Designing a minibinder for a DUF1643 domain-containing protein

Our target was a bacterial DUF1643 domain-containing protein: MPKAKKATAALGSPAPLPLGPVDPLVRERTRFSPDRTHRFTLFRHWGDVEDYACGISMNPSGATEEDGDQTVDGMCDRARNYWGVGAYYQLNVMSIRGTYSDELGSAQTLSLPENDKWIREIAPKARFVVVSWGRTGHMSGRGTEVEKILREVCDPEKVFCFAKNKDGSPTHPLYISRNAPLIPFFS

The starting binder was: MRRETEADREYFRRLIAQMNEATDAGDSAGALRTFLKIVYDADDNADDELFEEFFRAYKRFVQ

Computed backbone of the complex, before any changes:
């Protein structure tokens, strides 16, 4: 019985509360497709903007330059309060935005090629990378493609996850305690 | 890890069927929405057979 089903839009708000005034750097480093049906990157900071962790999950939810969501807020809390970096980038294996289906408009593809460009640009400069795309990311084949990218552009020792599923895929963060330690993803 | 209940399995099978129906009808937006709903509601502890059914529906959608 998935916990996520009970914590979602049933609370009466389709969009999370704004995180605060739009910071110019957050706006600059948060990147969407022109019609905003895809999100490639989302950026947050509270310290040194060049000292960041990079998360790679399944696909974007509702967060924007101005609004957060449960997953991004949780990852930012971990990054700020438990990992001790100054900033956080959220990326995904698929670029299509999905939590609010009305936002899809006429979108008909799950990921744009530009998504991989941003993974290649951002992941190697992170202090470390945390992957969490789940079994669905693995079964789609996108997880394997992103693993190949990460092996090409990152030191494998800086790629982490919270836990692995029995198929080797990295678990989603929603069910993981905020202070849970990271484990190596590549053995 | 907890095995999913029979009610959980029936729910996901219904969503997979809905996705396939949308694909068969040429309703790409409907298929996409259903795919994303499955991903959002998916439990990493779900049965391997159910994930294989989902993966087959995904392959039909993207071809």
């Amino acid at each position: 019985m998935p916990k996520a089903k009970k914590a979602t839009a049933a609370l009466g708000s389709p969009a999370p509360l704004p995180l605060g005034p739009v910071d110019p750097l957050v706006r600059e480093r948060t990147r969407f497709s022109p019609d905003r049906t895809h999100r490639f990157t989302l950026f947050r900071h509270w310290g040194d903007v060049e000292d960041y962790a990079c998360g790679i999950s399944m696909n974007p939810s509702g967060a924007t330059e101005e609004d957060g969501d449960q997953t991004v807020d949780g990852m930012c809390d971990r990054a700020r309060n438990y990992w001790g970096v100054g900033a956080y980038y959220q990326l995904n294996v698929m670029s299509i935005r999905g939590t609010y289906s009305d936002e899809l408009g006429s979108a008909q593809t799950l990921s744009l090629p530009e998504n991989d460009k941003w993974i290649r640009e951002i992941a190697p400069k992170a202090r470390f990378v945390v992957v969490s795309w789940g079994r669905t990311g693995h079964m789609s084949g996108r997880g394997t493609e992103v693993e190949k990218i990460l092996r090409e552009v990152c030191d494998p020792e800086k790629v982490f996850c919270f836990a692995k599923n029995k198929d080797g895929s990295p678990t989603h963060p929603l069910y993981i305690s905020r202070n849970a330690p990271l484990i190596p993803f590549f053995s | 890890m907890r095995r999913e209940t029979e009610a959980d399995r029936e729910y996901f099978r219904r969503l997979i069927a809905q996705m396939n129906e949308a694909t068969d009808a040429g309703d790409s937006a409907g298929a996409l929405r259903t795919f994303l709903k499955i991903v959002y509601d998916a439990d990493d502890n779900a049965d391997d057979e159910l994930f294989e059914e989902f993966f087959r529906a995904y392959k039909r959608f993207v071809q």

All structures and binding changes described here were predicted by computation, not observed in experiments.

We began with Phe55Ala in the binder's third helix, where phenylalanine lay against the target's Met139 and Ser140. This mutant was predicted to bind far more avidly than the start and became the incumbent, the design carried forward. Alanine kept the Met139 contact, while binder Phe54 and Tyr58 also reached that methionine. Removing the ring probably let its neighbours settle closer.

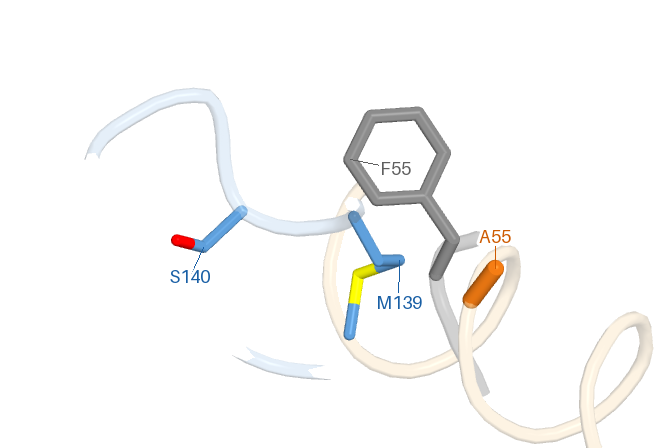
Phe55Ala beside target Met139 and Ser140, with the old side chain gray, the new one orange and target residues blue. The close-ups each come from a single predicted structure, whose polar contacts are dashed; the text follows the consensus of the predictions, so the two can differ.

Next came Leu32Pro in the second helix and Phe51Arg in the third. The leucine had touched target Gln108, Thr109 and Leu110, and the phenylalanine Arg135 and Met139. Computed binding was far weaker than for the incumbent, and the binder could not be placed reliably. Proline can break a helix and arginine might repel Arg135, so either could have been responsible.

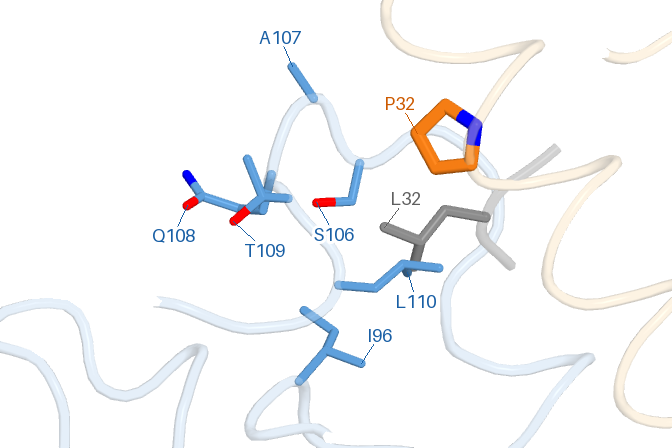
Leu32Pro near target Gln108, Thr109 and Leu110.

Ala29Ser changed a second-helix residue that grazed target Gly105 and Ala107. With serine in place, predicted binding was about the same, and the incumbent stayed. Serine only brushed Gly105 and Gln108, apparently too lightly for its hydroxyl to matter.

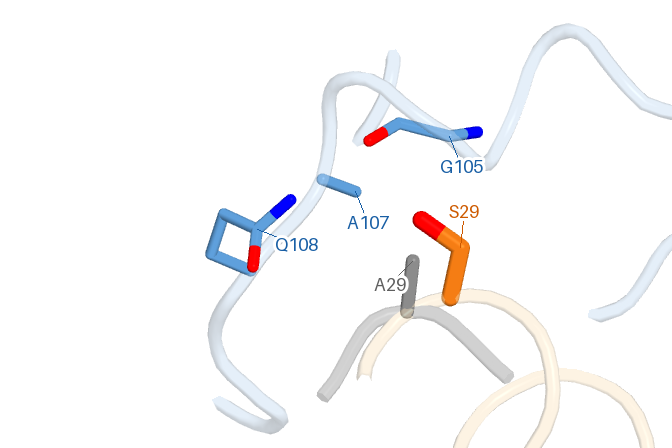
Ala29Ser beside target Gly105, Ala107 and Gln108.

Arg3Val and Asp43Val replaced binder loop residues that had no lasting target contact. The modelled interface was plausibly more stable, and both substitutions were kept. Val3 remained out of contact and Val43 skimmed target Arg135 and Thr136, but binder Asp44 gained packing against Gly134 and hydrogen bonds to Thr136. Losing the adjacent charge may have helped seat Asp44, although neither substitution was tested alone.

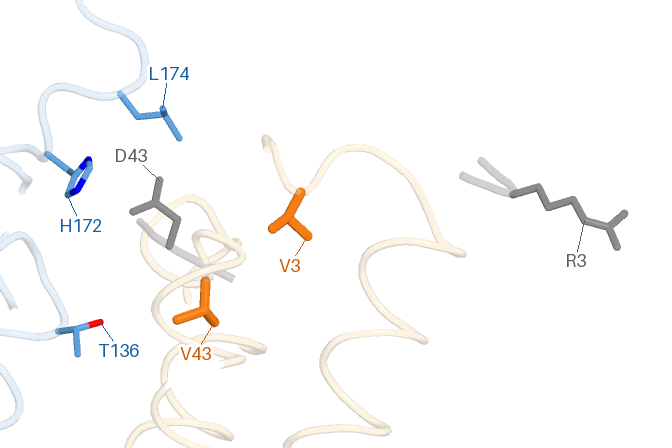
Asp43Val and Arg3Val, with target Thr136, His172 and Leu174.

Asp44Phe was then paired with Phe61Arg. The aspartate had nestled against target Gly134 and hydrogen-bonded to Arg135 and Thr136, while Phe61, in the binder's third helix, rested on target Leu110. Predicted affinity was far lower than the incumbent's. Phe44 merely grazed Arg135 and His172, and Arg61 made no lasting contact. A phenyl ring cannot replace a carboxylate's hydrogen bonds, which probably contributed.

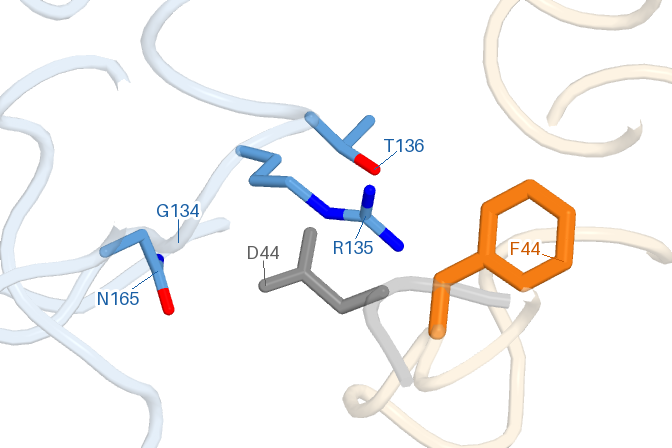
Asp44Phe beside target Gly134, Arg135, Thr136 and Asn165.

The next mutant combined Lys37His, at a second-helix position without steady contacts, and Phe51Tyr, where the ring lay against target Arg135, Thr136 and Met139. It was expected to bind far less avidly than the incumbent. His37 stayed clear of the target, and Tyr51 retained only Arg135, while binder Asp44 exchanged its Thr136 bonds for bonding to target Asn165. The added hydroxyl may have fitted poorly, though its effect was not isolated.

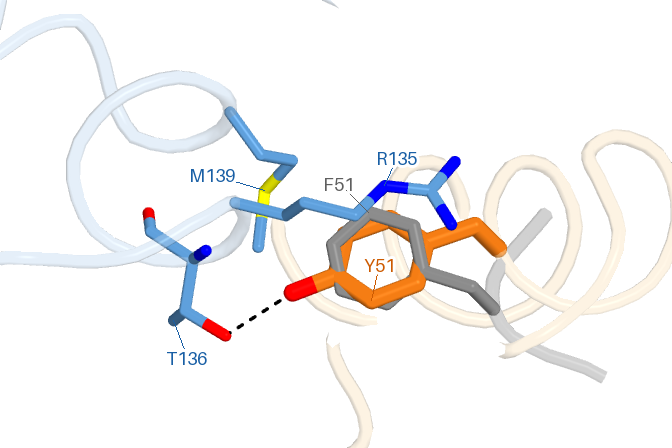
Phe51Tyr beside target Arg135, Thr136 and Met139.

Tyr40Glu and Ala42Gly altered the second helix and the following loop. The tyrosine had brushed target Ser61, and the alanine had no regular partner. Computed binding was stronger, making this the incumbent. Glu40 lightly touched target Ser61, Gly98 and Thr99, and Gly42 remained out of contact. The contacts did not explain the gain, though glycine may have eased the loop's turn.

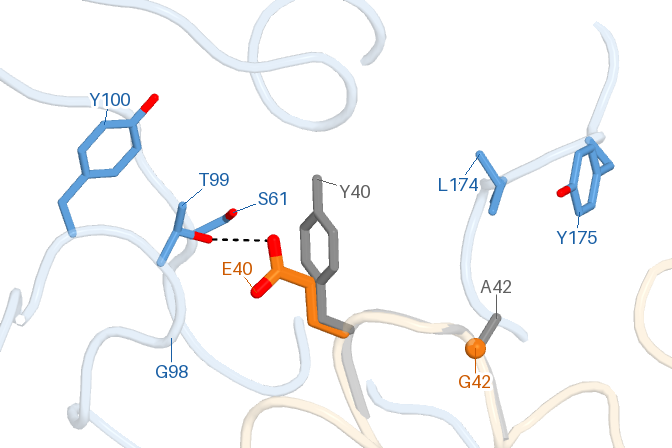
Tyr40Glu and Ala42Gly, with target Ser61, Gly98, Thr99 and Tyr175.

Tyr58Glu and Phe61Gly removed rings from the third helix. The tyrosine had spanned target Leu110, Met139 and Ser140, while the phenylalanine by now only skimmed Leu110. With both substitutions in place, predicted binding was far weaker than for the incumbent. Glu58 held only Met139 and Gly61 lost contact, suggesting that this largely greasy patch needed more cover.

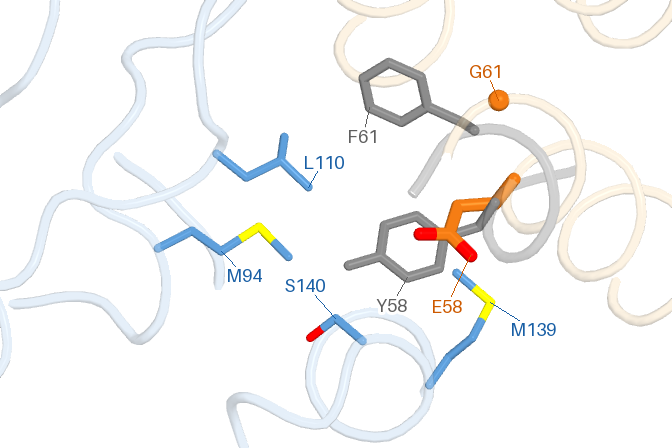
Tyr58Glu and Phe61Gly near target Met94, Leu110, Met139 and Ser140.

Val39Ile came with Phe61Ile. The second-helix valine had lightly touched target Met58, Asn59 and Thr136, and the phenylalanine Leu110. The modelled interface was plausibly less stable than the incumbent's. Ile39 pressed against Met58 and Thr136, and Ile61 lost contact. Binder Phe35 and Asp44 each gave up an interaction with Thr136, so extra bulk at position 39 may have displaced them, but either substitution could have mattered.

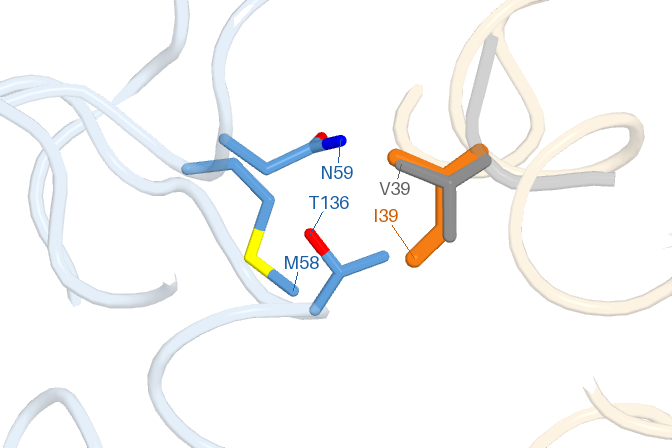
Val39Ile beside target Met58, Asn59 and Thr136.

Phe51Ile alone replaced the ring lying against target Arg135, Thr136 and Met139. Predicted affinity fell below the incumbent's. Isoleucine reached only Arg135, suggesting that hydrophobicity was insufficient without the ring's length and flat face.

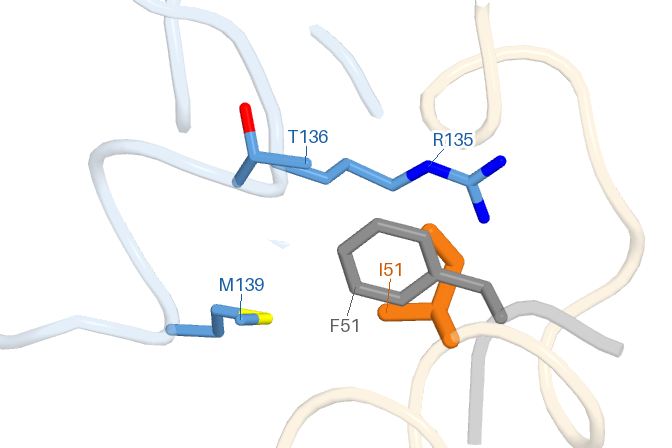
Phe51Ile beside target Arg135, Thr136 and Met139.

Phe35Ser changed a second-helix residue that bridged target Met58, Leu110 and Thr136. The mutant was expected to bind less avidly than the incumbent. Serine made no lasting contact, presumably being too small and polar to fill that space.

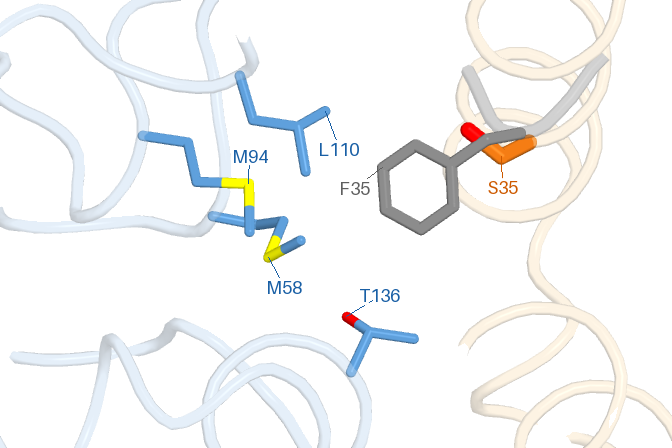
Phe35Ser among target Met58, Met94, Leu110 and Thr136.

Glu40Lys and Phe51Leu followed. The glutamate had skimmed target Ser61, Gly98 and Thr99, and the ring had covered Arg135, Thr136 and Met139. Computed binding was weaker than the incumbent's. Lys40 grazed Thr99, while Leu51 kept only Arg135. That echoed isoleucine and pointed to lost packing, although the charge reversal could also have contributed.

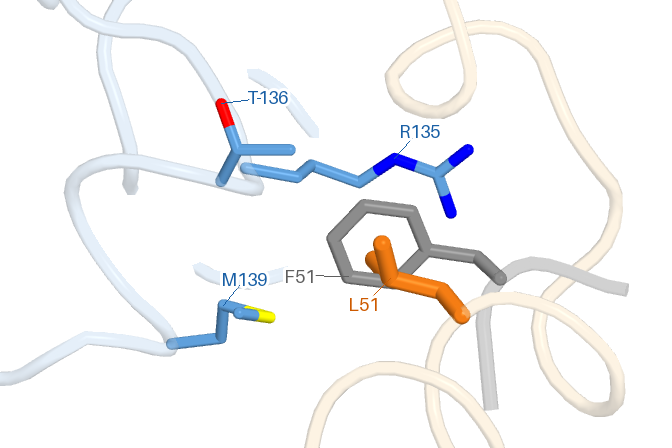
Phe51Leu beside target Arg135, Thr136 and Met139.

Val39Asp and Asn45Leu changed lightly engaged residues, the valine near target Met58, Asn59 and Thr136, and the loop asparagine near Arg135 and Tyr175. With these in place, predicted binding was weaker than for the incumbent. Asp39 met Met58 and hydrogen-bonded to Thr136, and the Leu45 backbone bonded to Arg135. However, binder Asp44 lost its packing and its own backbone's bond to Arg135. That disturbance, or the cost of burying a charge, may have outweighed the new bonds.

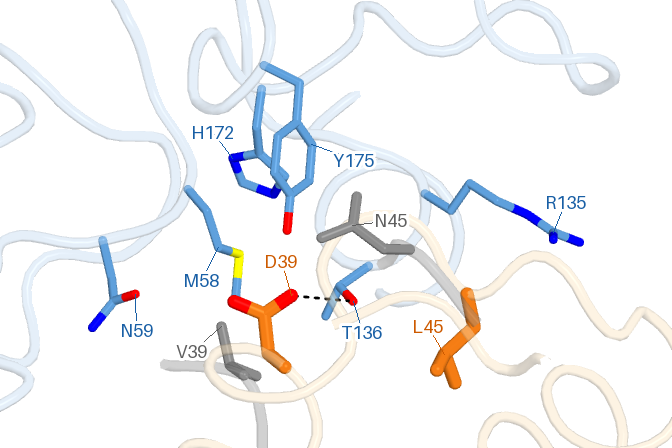
Val39Asp and Asn45Leu, with target Met58, Arg135, Thr136 and Tyr175.

Ala29Asp and Glu40Tyr replaced an alanine brushing target Gln108 and the glutamate near Ser61, Gly98 and Thr99. The modelled interface was plausibly as stable as before, and the incumbent stayed. Asp29 settled against target Ser106, and Tyr40 against Thr99 and Tyr100. Either these closer contacts were worth little or the substitutions offset each other.

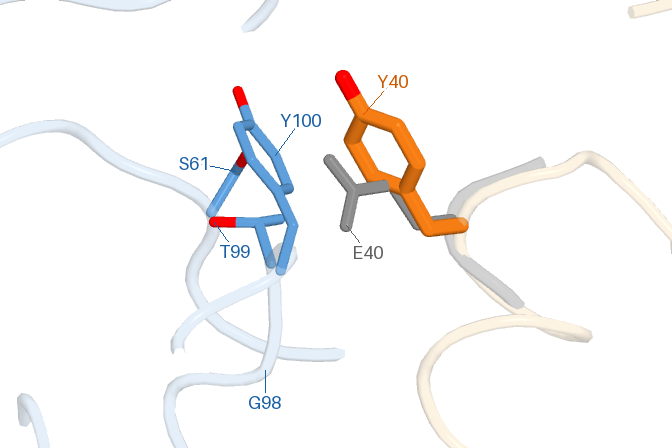
Glu40Tyr beside target Ser61, Gly98, Thr99 and Tyr100.

Tyr58Gln replaced the ring spanning target Leu110, Met139 and Ser140. Predicted affinity was far lower than the incumbent's. Glutamine, like glutamate earlier, touched only Met139. Because this substitution was neutral and came alone, the missing aromatic surface was the likely cause.

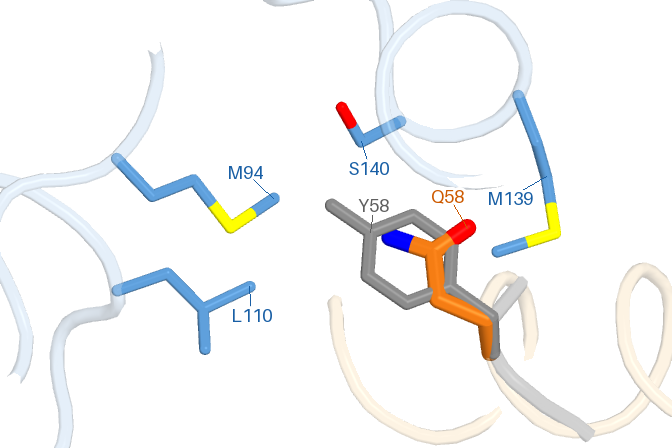
Tyr58Gln near target Met94, Leu110, Met139 and Ser140.

The best design overall carried Phe55Ala, Arg3Val, Asp43Val, Tyr40Glu and Ala42Gly, and was predicted to bind far better than the start. Its sequence was: MRVETEADREYFRRLIAQMNEATDAGDSAGALRTFLKIVEDGVDNADDELFEEFARAYKRFVQ

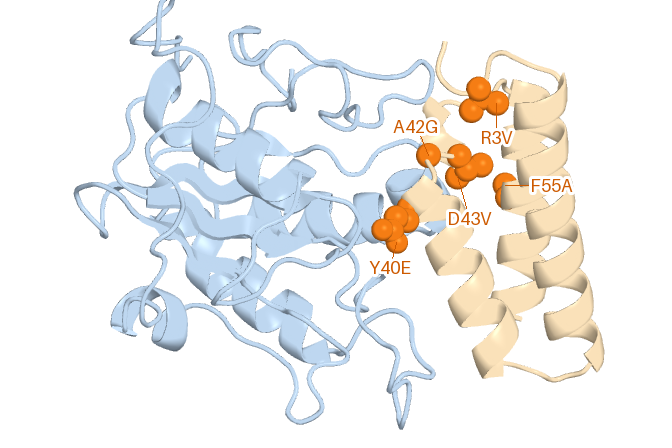
The final complex, with the target pale blue, the binder pale orange and side chains differing from the start as orange spheres.

So what did this target want? The predictions favored aromatic rings across its Met58, Leu110, Thr136 and Met139, supplied by binder Phe35, Phe51 and Tyr58, with a small alanine at position 55. They also favored designs keeping binder Asp44 hydrogen-bonded to target Arg135 and Thr136, with valine and glycine just before it, though neither was tested alone. In the final model, binder Leu32, Leu36 and Phe54 added hydrophobic packing, and Asp48, which was never varied, formed salt bridges with target Arg135 and Lys166.

Binder positions 29 and 40 appeared more tolerant. The predictions argued against a bulky ring at 55 and against replacing the rings at 35, 51 or 58. Less certainly, because the evidence came from paired substitutions, they disfavored proline at 32, added bulk or charge at 39, and losing the carboxylate at 44.